Client: My target is a DUF1653 domain-containing protein from Bacillota: MADMINGREIFAPGTKVQHFKREINSEGNMYLYEIVGLAHHSETDETLMVYRALYGEGKMCARPIEMFMSEVDHEKYPQIRQKYRFEAVKDY

My starting binder is a nanobody: QLQLVESGGGLVQAGGSLRLSCTASGSAIVMGWFRQGPGKEREFVAVITVSDGSTYYVDSVKGRFTISRDNAKNTLYLQMNSLKSEDTAVYYCAAIDAANVEQMYWGKGTRVTVSS

How does it sit on the target?

Consultant: It has no reliably predicted placement. All structures and binding effects here are computed, not measured. Residues are numbered sequentially along each chain, without an antibody scheme. Each step is compared with the reference, the best design so far.

Client: Start with binder Met104, whose contacts are unknown. Tell me what Met104Gln does to affinity.

Consultant: It raises predicted affinity greatly, and this becomes the reference. Gln104 rests against target Lys59 and Met60 and hydrogen-bonds to the Met60 backbone. Its amide probably anchors the binder to that strand as methionine cannot.

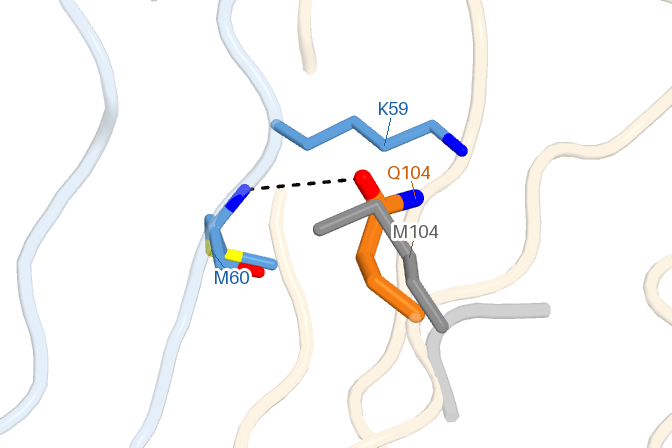
Met104Gln beside target Lys59 and Met60, with the old side chain gray, the new one orange and target residues blue. Only one of the repeated predictions is pictured each time, with dashes for its possible hydrogen bonds; some don't hold up in repeat predictions, and the text doesn't count them.

Client: Binder Val101 touches target Leu48. Is the Val101His variant a stronger binder than the reference, or a weaker one?

Consultant: A weaker one, as modelled. His101 keeps Leu48 and adds target Ala62, while binder Val30 settles against target Val50 and Met60. Despite the added contacts, a polar ring may suit this greasy patch less well than valine.

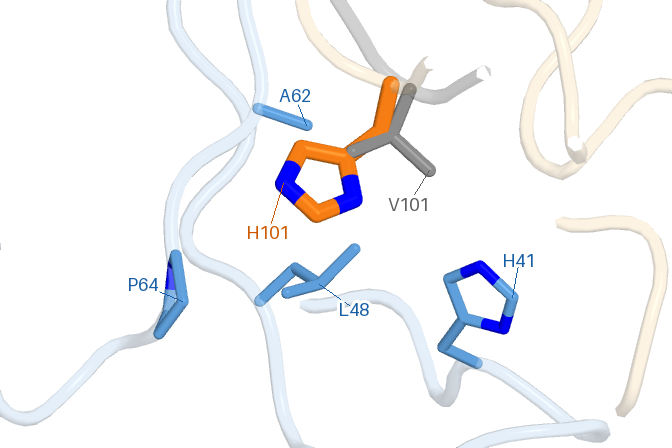
Val101His near target Leu48 and Ala62.

Client: Binder Ala98 makes a backbone hydrogen bond to target His41. Is Ala98His harmful or helpful to the complex?

Consultant: Harmful, the prediction says. His98 keeps that bond, leans on target His41 and Glu43, and hydrogen-bonds to Glu43. However, binder Ile29 loses contact with His41, so the ring may displace a more valuable interaction.

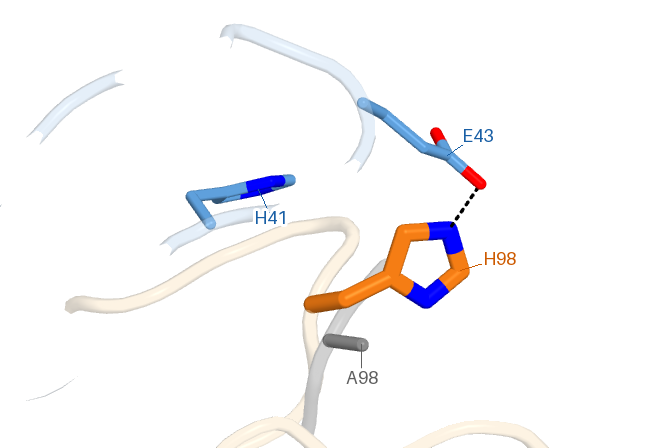
Ala98His with target His41 and Glu43.

Client: Binder Val30 only grazes target Val50 and Met60. Could Val30Leu cost the binder some grip?

Consultant: Yes, the predicted grip loosens sharply, and no dependable arrangement remains. Light contact need not mean spare room: leucine may crowd the interface or disturb the binder's own loop.

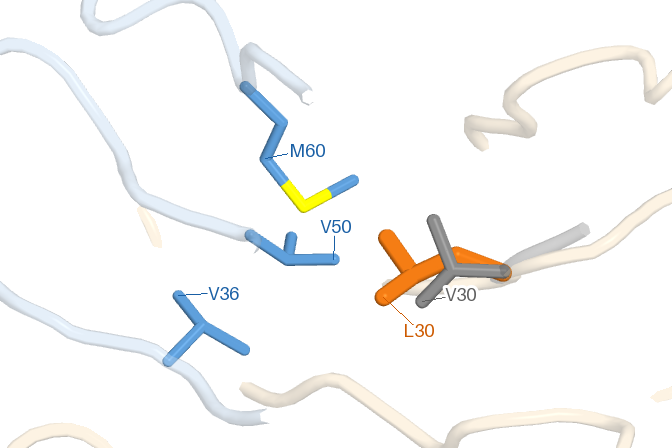
Val30Leu near target Val36, Val50 and Met60.

Client: Binder Ile96 lies across target Met60, Cys61 and Ala62. I'm curious whether Ile96Val leaves the target bound more firmly.

Consultant: No, less firmly in the model. Of those three, Val96 retains only Met60. Isoleucine's extra carbon seems to supply the reach needed to cover this stretch of strand.

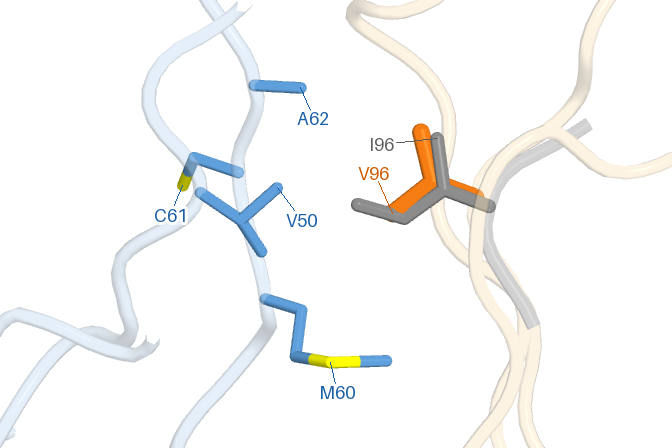
Ile96Val beside target Met60, Cys61 and Ala62.

Client: Back to binder Ala98 and its backbone bond to target His41. Will Ala98Val let the binder engage more strongly?

Consultant: No, about as strongly by prediction, so alanine stays. Val98 preserves the bond and touches target Glu43. A backbone bond needs no particular side chain, and valine is apparently small enough to leave binder Ile29 in place.

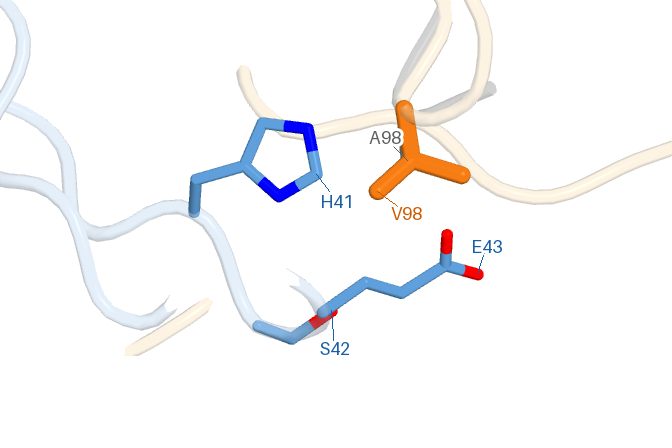
Ala98Val alongside target His41, Ser42 and Glu43.

Client: Binder Ile29 sits against target His41. Tell me what Ile29Met does to affinity.

Consultant: It lowers computed affinity a great deal, leaving the binder without a trustworthy position. Methionine is hydrophobic too, but longer and more flexible, which suggests that a compact, branched shape matters here.

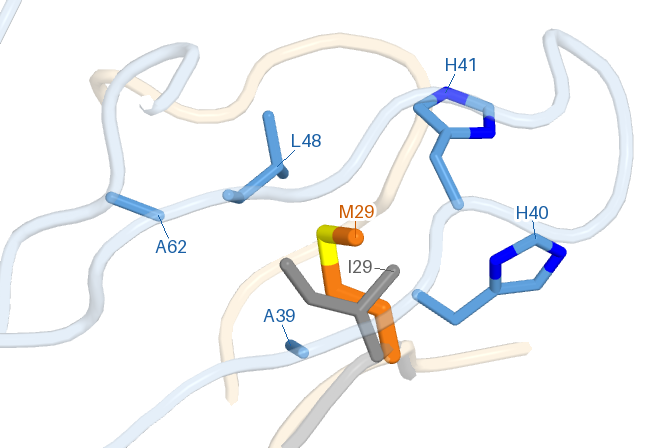
Ile29Met near target Ala39, His41 and Leu48.

Client: Binder Ser51 contacts target His40. Does Ser51Ala make a stronger binder or a weaker one?

Consultant: Neither; it is predicted to bind equivalently, and the swap is not kept. Ala51 still meets His40, so the serine hydroxyl appears to contribute little.

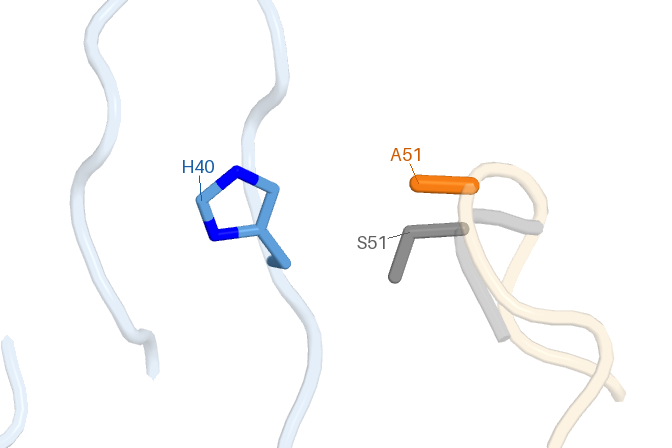
Ser51Ala next to target His40.

Client: At that same contact with target His40, is Ser51Asn harmful or helpful?

Consultant: Roughly neutral in the model, so serine remains. Asn51 trades the packing for a hydrogen bond to the His40 backbone. That bond may only repay the lost contact and the cost of taking water off the amide.

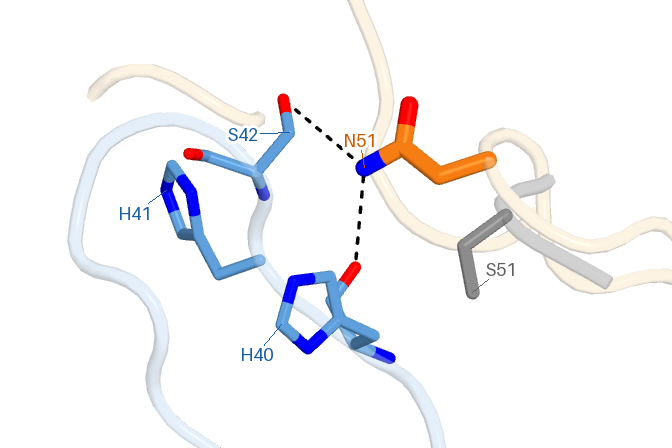
Ser51Asn with target His40, His41 and Ser42.

Client: Binder Tyr56 rests on target Pro13 and Gly14 and hydrogen-bonds to target Glu34. Could Tyr56Lys cost some grip?

Consultant: Yes, the modelled grip loosens. Lys56 touches target Pro13, Glu34 and Val36, but the hydrogen bond is gone, and binder Ile29, Ile96 and Val101 lose contacts. A positive charge near Glu34 apparently cannot replace a rigid ring and its hydroxyl.

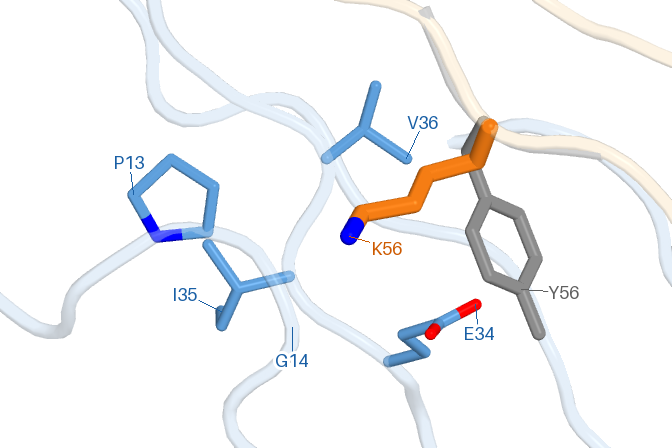
Tyr56Lys near target Pro13, Glu34 and Val36, with the old binder overlaid on the new pose.

Client: Returning to binder Ile29, against target His41, does Ile29Ala leave the target held more firmly?

Consultant: No, far less firmly by prediction, with no credible bound structure. Alanine probably leaves a gap. Together with the methionine result, this suggests the position needs both enough bulk and a suitable shape.

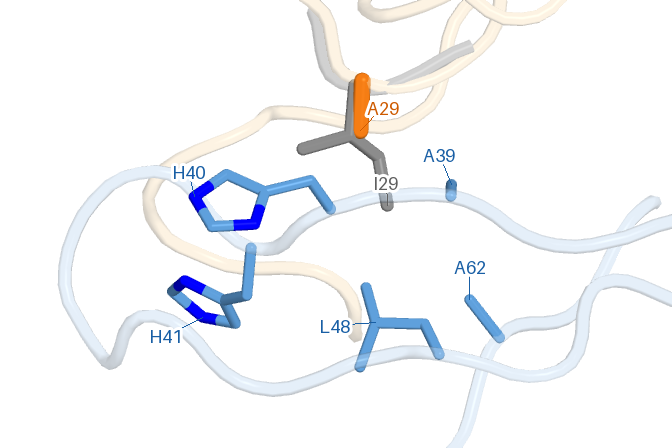
Ile29Ala near target Ala39, His41 and Leu48.

Client: Binder Ile96 spans target Met60 through Ala62. Will Ile96Met let it engage more strongly?

Consultant: No, it is expected to engage much less strongly, and its placement becomes uncertain. Since valine also falls short, isoleucine's combination of reach and branching near the backbone is probably what fits.

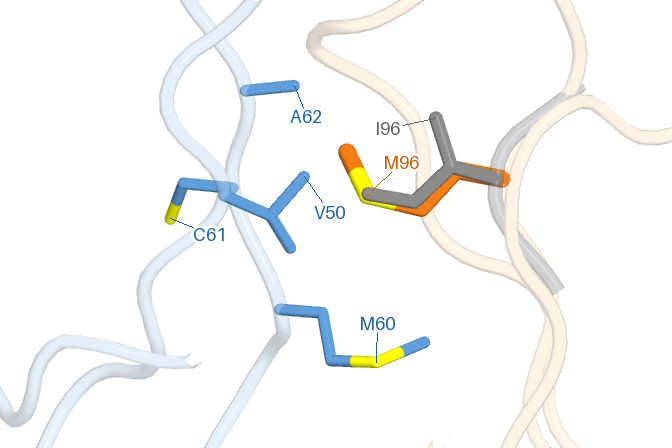
Ile96Met with target Val50, Met60, Cys61 and Ala62.

Client: Binder Thr49 touches target Ala39. Tell me what Thr49Asp does to affinity.

Consultant: Predicted affinity drops steeply, and the binder no longer finds a definite seat. The target strand here is largely nonpolar, so burying a negative charge against it is likely costly.

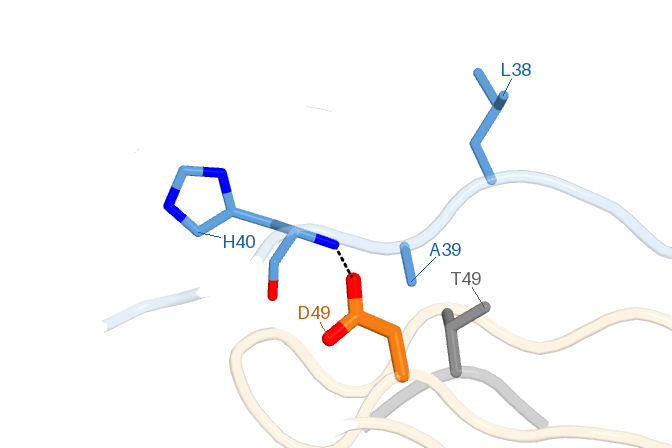
Thr49Asp beside target Leu38, Ala39 and His40.

Client: Binder Val47 leans on target Val36. Which describes the Val47Asn variant, stronger or weaker?

Consultant: Much weaker, as computed, with no reliable complex to inspect. The likely problem is that a polar amide replaces one half of a hydrophobic pair, and Val36's side chain offers it no hydrogen bond.

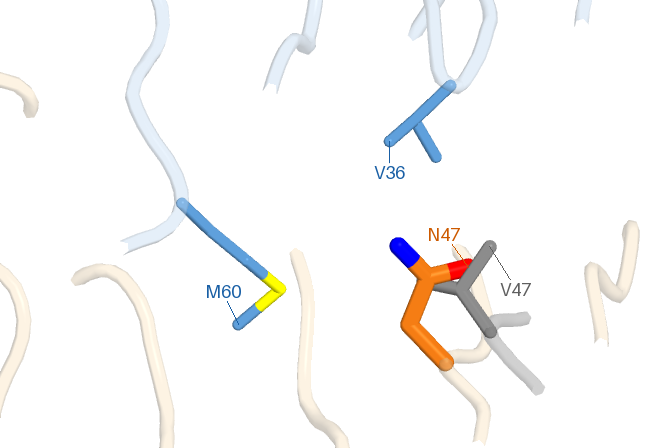
Val47Asn near target Val36 and Met60.

Client: Take binder Thr49 again, on target Ala39. Is Thr49Trp harmful or helpful?

Consultant: Very harmful in the prediction. Trp49 spreads over target Val36, Gly37, Leu38 and Ala39 and hydrogen-bonds to the Leu38 backbone, while binder Ile96 loses target Cys61. This particular ring may be bulky enough to shift its neighbours, though the contacts hardly explain so large a loss.

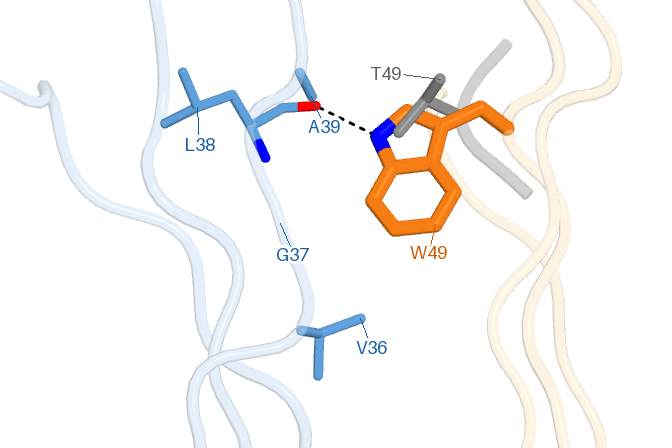
Thr49Trp along target Val36, Gly37, Leu38 and Ala39.

Client: Binder Glu102 just brushes target Arg63. Could Glu102Arg cost the binder some grip?

Consultant: No, the predicted grip tightens, and this swap joins Met104Gln in the reference. Arg102 lies close to Arg63, where like charges would ordinarily repel. The contacts do not account for the gain.

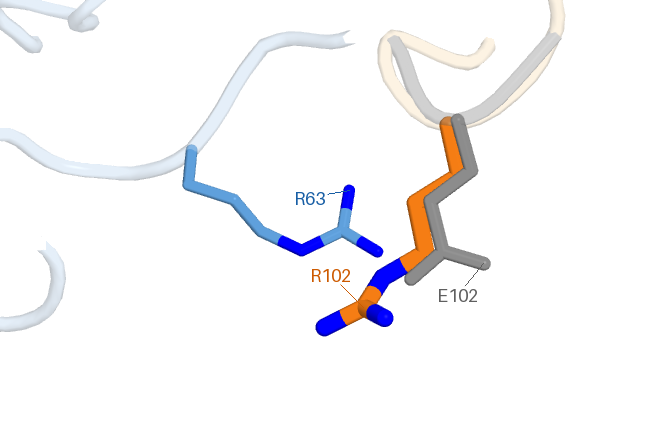
Glu102Arg next to target Arg63.

Client: Binder Ile29 still meets target His41. I'd like to know whether Ile29Val leaves the target bound more firmly than this reference does.

Consultant: No, about as firmly in the model, so isoleucine stays. Val29 keeps the His41 contact. Valine and isoleucine both branch at the first side-chain carbon, unlike methionine and alanine, which may be the feature that counts.

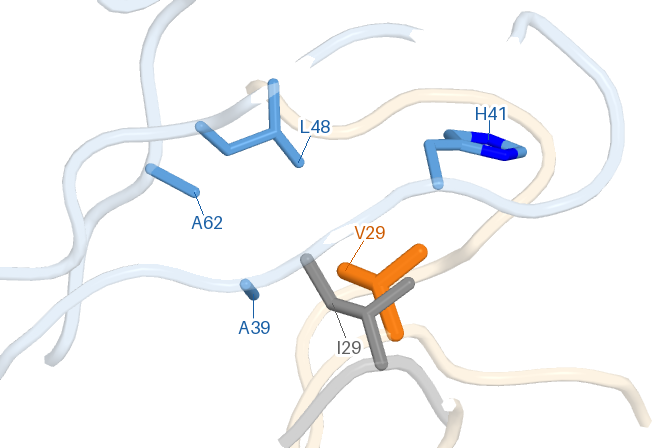
Ile29Val near target Ala39, His41 and Leu48.

Client: Binder Gln104 contacts target Lys59 and Met60 and bonds to the Met60 backbone. Will Gln104Tyr let the binder engage more strongly?

Consultant: No, less strongly by prediction. Tyr104 keeps those interactions, but binder Trp106 loses its hydrogen bond to target Glu57. The cost of this step may come from the larger ring disturbing a neighbour.

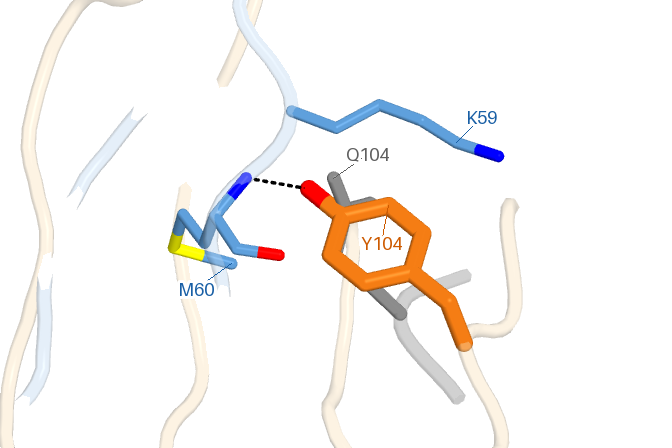
Gln104Tyr beside target Lys59 and Met60.

Client: With binder Thr49 resting on target Ala39, tell me what Thr49Phe does to affinity.

Consultant: It raises predicted affinity and enters the reference. Phe49 covers target Val36, Gly37, Leu38, Ala39 and Val50, and binder Ile29 gains contact with Ala39. Phenylalanine plausibly fills this nonpolar surface without aspartate's charge or tryptophan's extra bulk, although those two swaps are judged without Arg102 present.

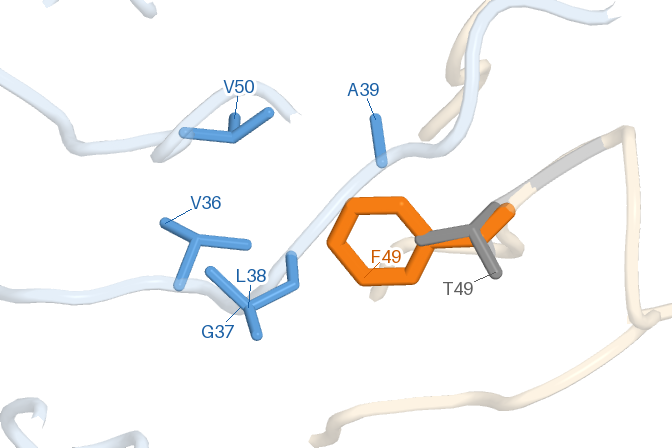
Thr49Phe against target Val36 through Ala39, and Val50.

Client: Which design comes out best overall?

Consultant: The Met104Gln/Glu102Arg/Thr49Phe variant, which is predicted to bind far better than the start and has a confidently modelled interface. Its sequence is: QLQLVESGGGLVQAGGSLRLSCTASGSAIVMGWFRQGPGKEREFVAVIFVSDGSTYYVDSVKGRFTISRDNAKNTLYLQMNSLKSEDTAVYYCAAIDAANVRQQYWGKGTRVTVSS

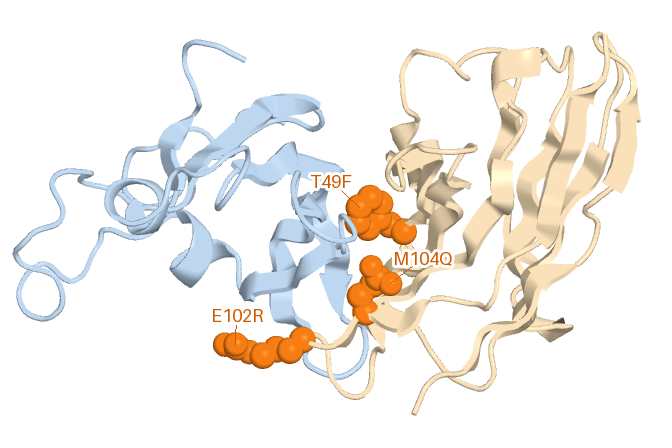
The whole final complex, with the target pale blue, the binder pale orange and the Met104Gln/Glu102Arg/Thr49Phe side chains as orange spheres.

Client: So what does this target want from a binder?

Consultant: The predictions favor closely fitted hydrophobic side chains across its strands. On the binder, that means phenylalanine at 49 over target Val36 through Ala39, isoleucine at 96 along target Met60 through Ala62, and isoleucine or valine at 29 against target His41. Valine is preferred to the one alternative seen at each of 30, 47 and 101.

Around that core, they favor binder Gln104 bonding to the target Met60 backbone and binder Tyr56 bonding to target Glu34. Arginine does better than glutamate at 102, for unclear reasons. Position 51 accepts serine, alanine or asparagine, and 98 accepts alanine or valine.

They argue against putting charge or polarity into the hydrophobic contacts, methionine in place of the branched residues at 29 and 96, and trimming as far as alanine at 29 or valine at 96. They also disfavor lysine at 56 and oversized choices: leucine at 30, tryptophan at 49, histidine at 98 and tyrosine at 104. Added contacts seem to be worth little when they cost a neighbouring residue its own.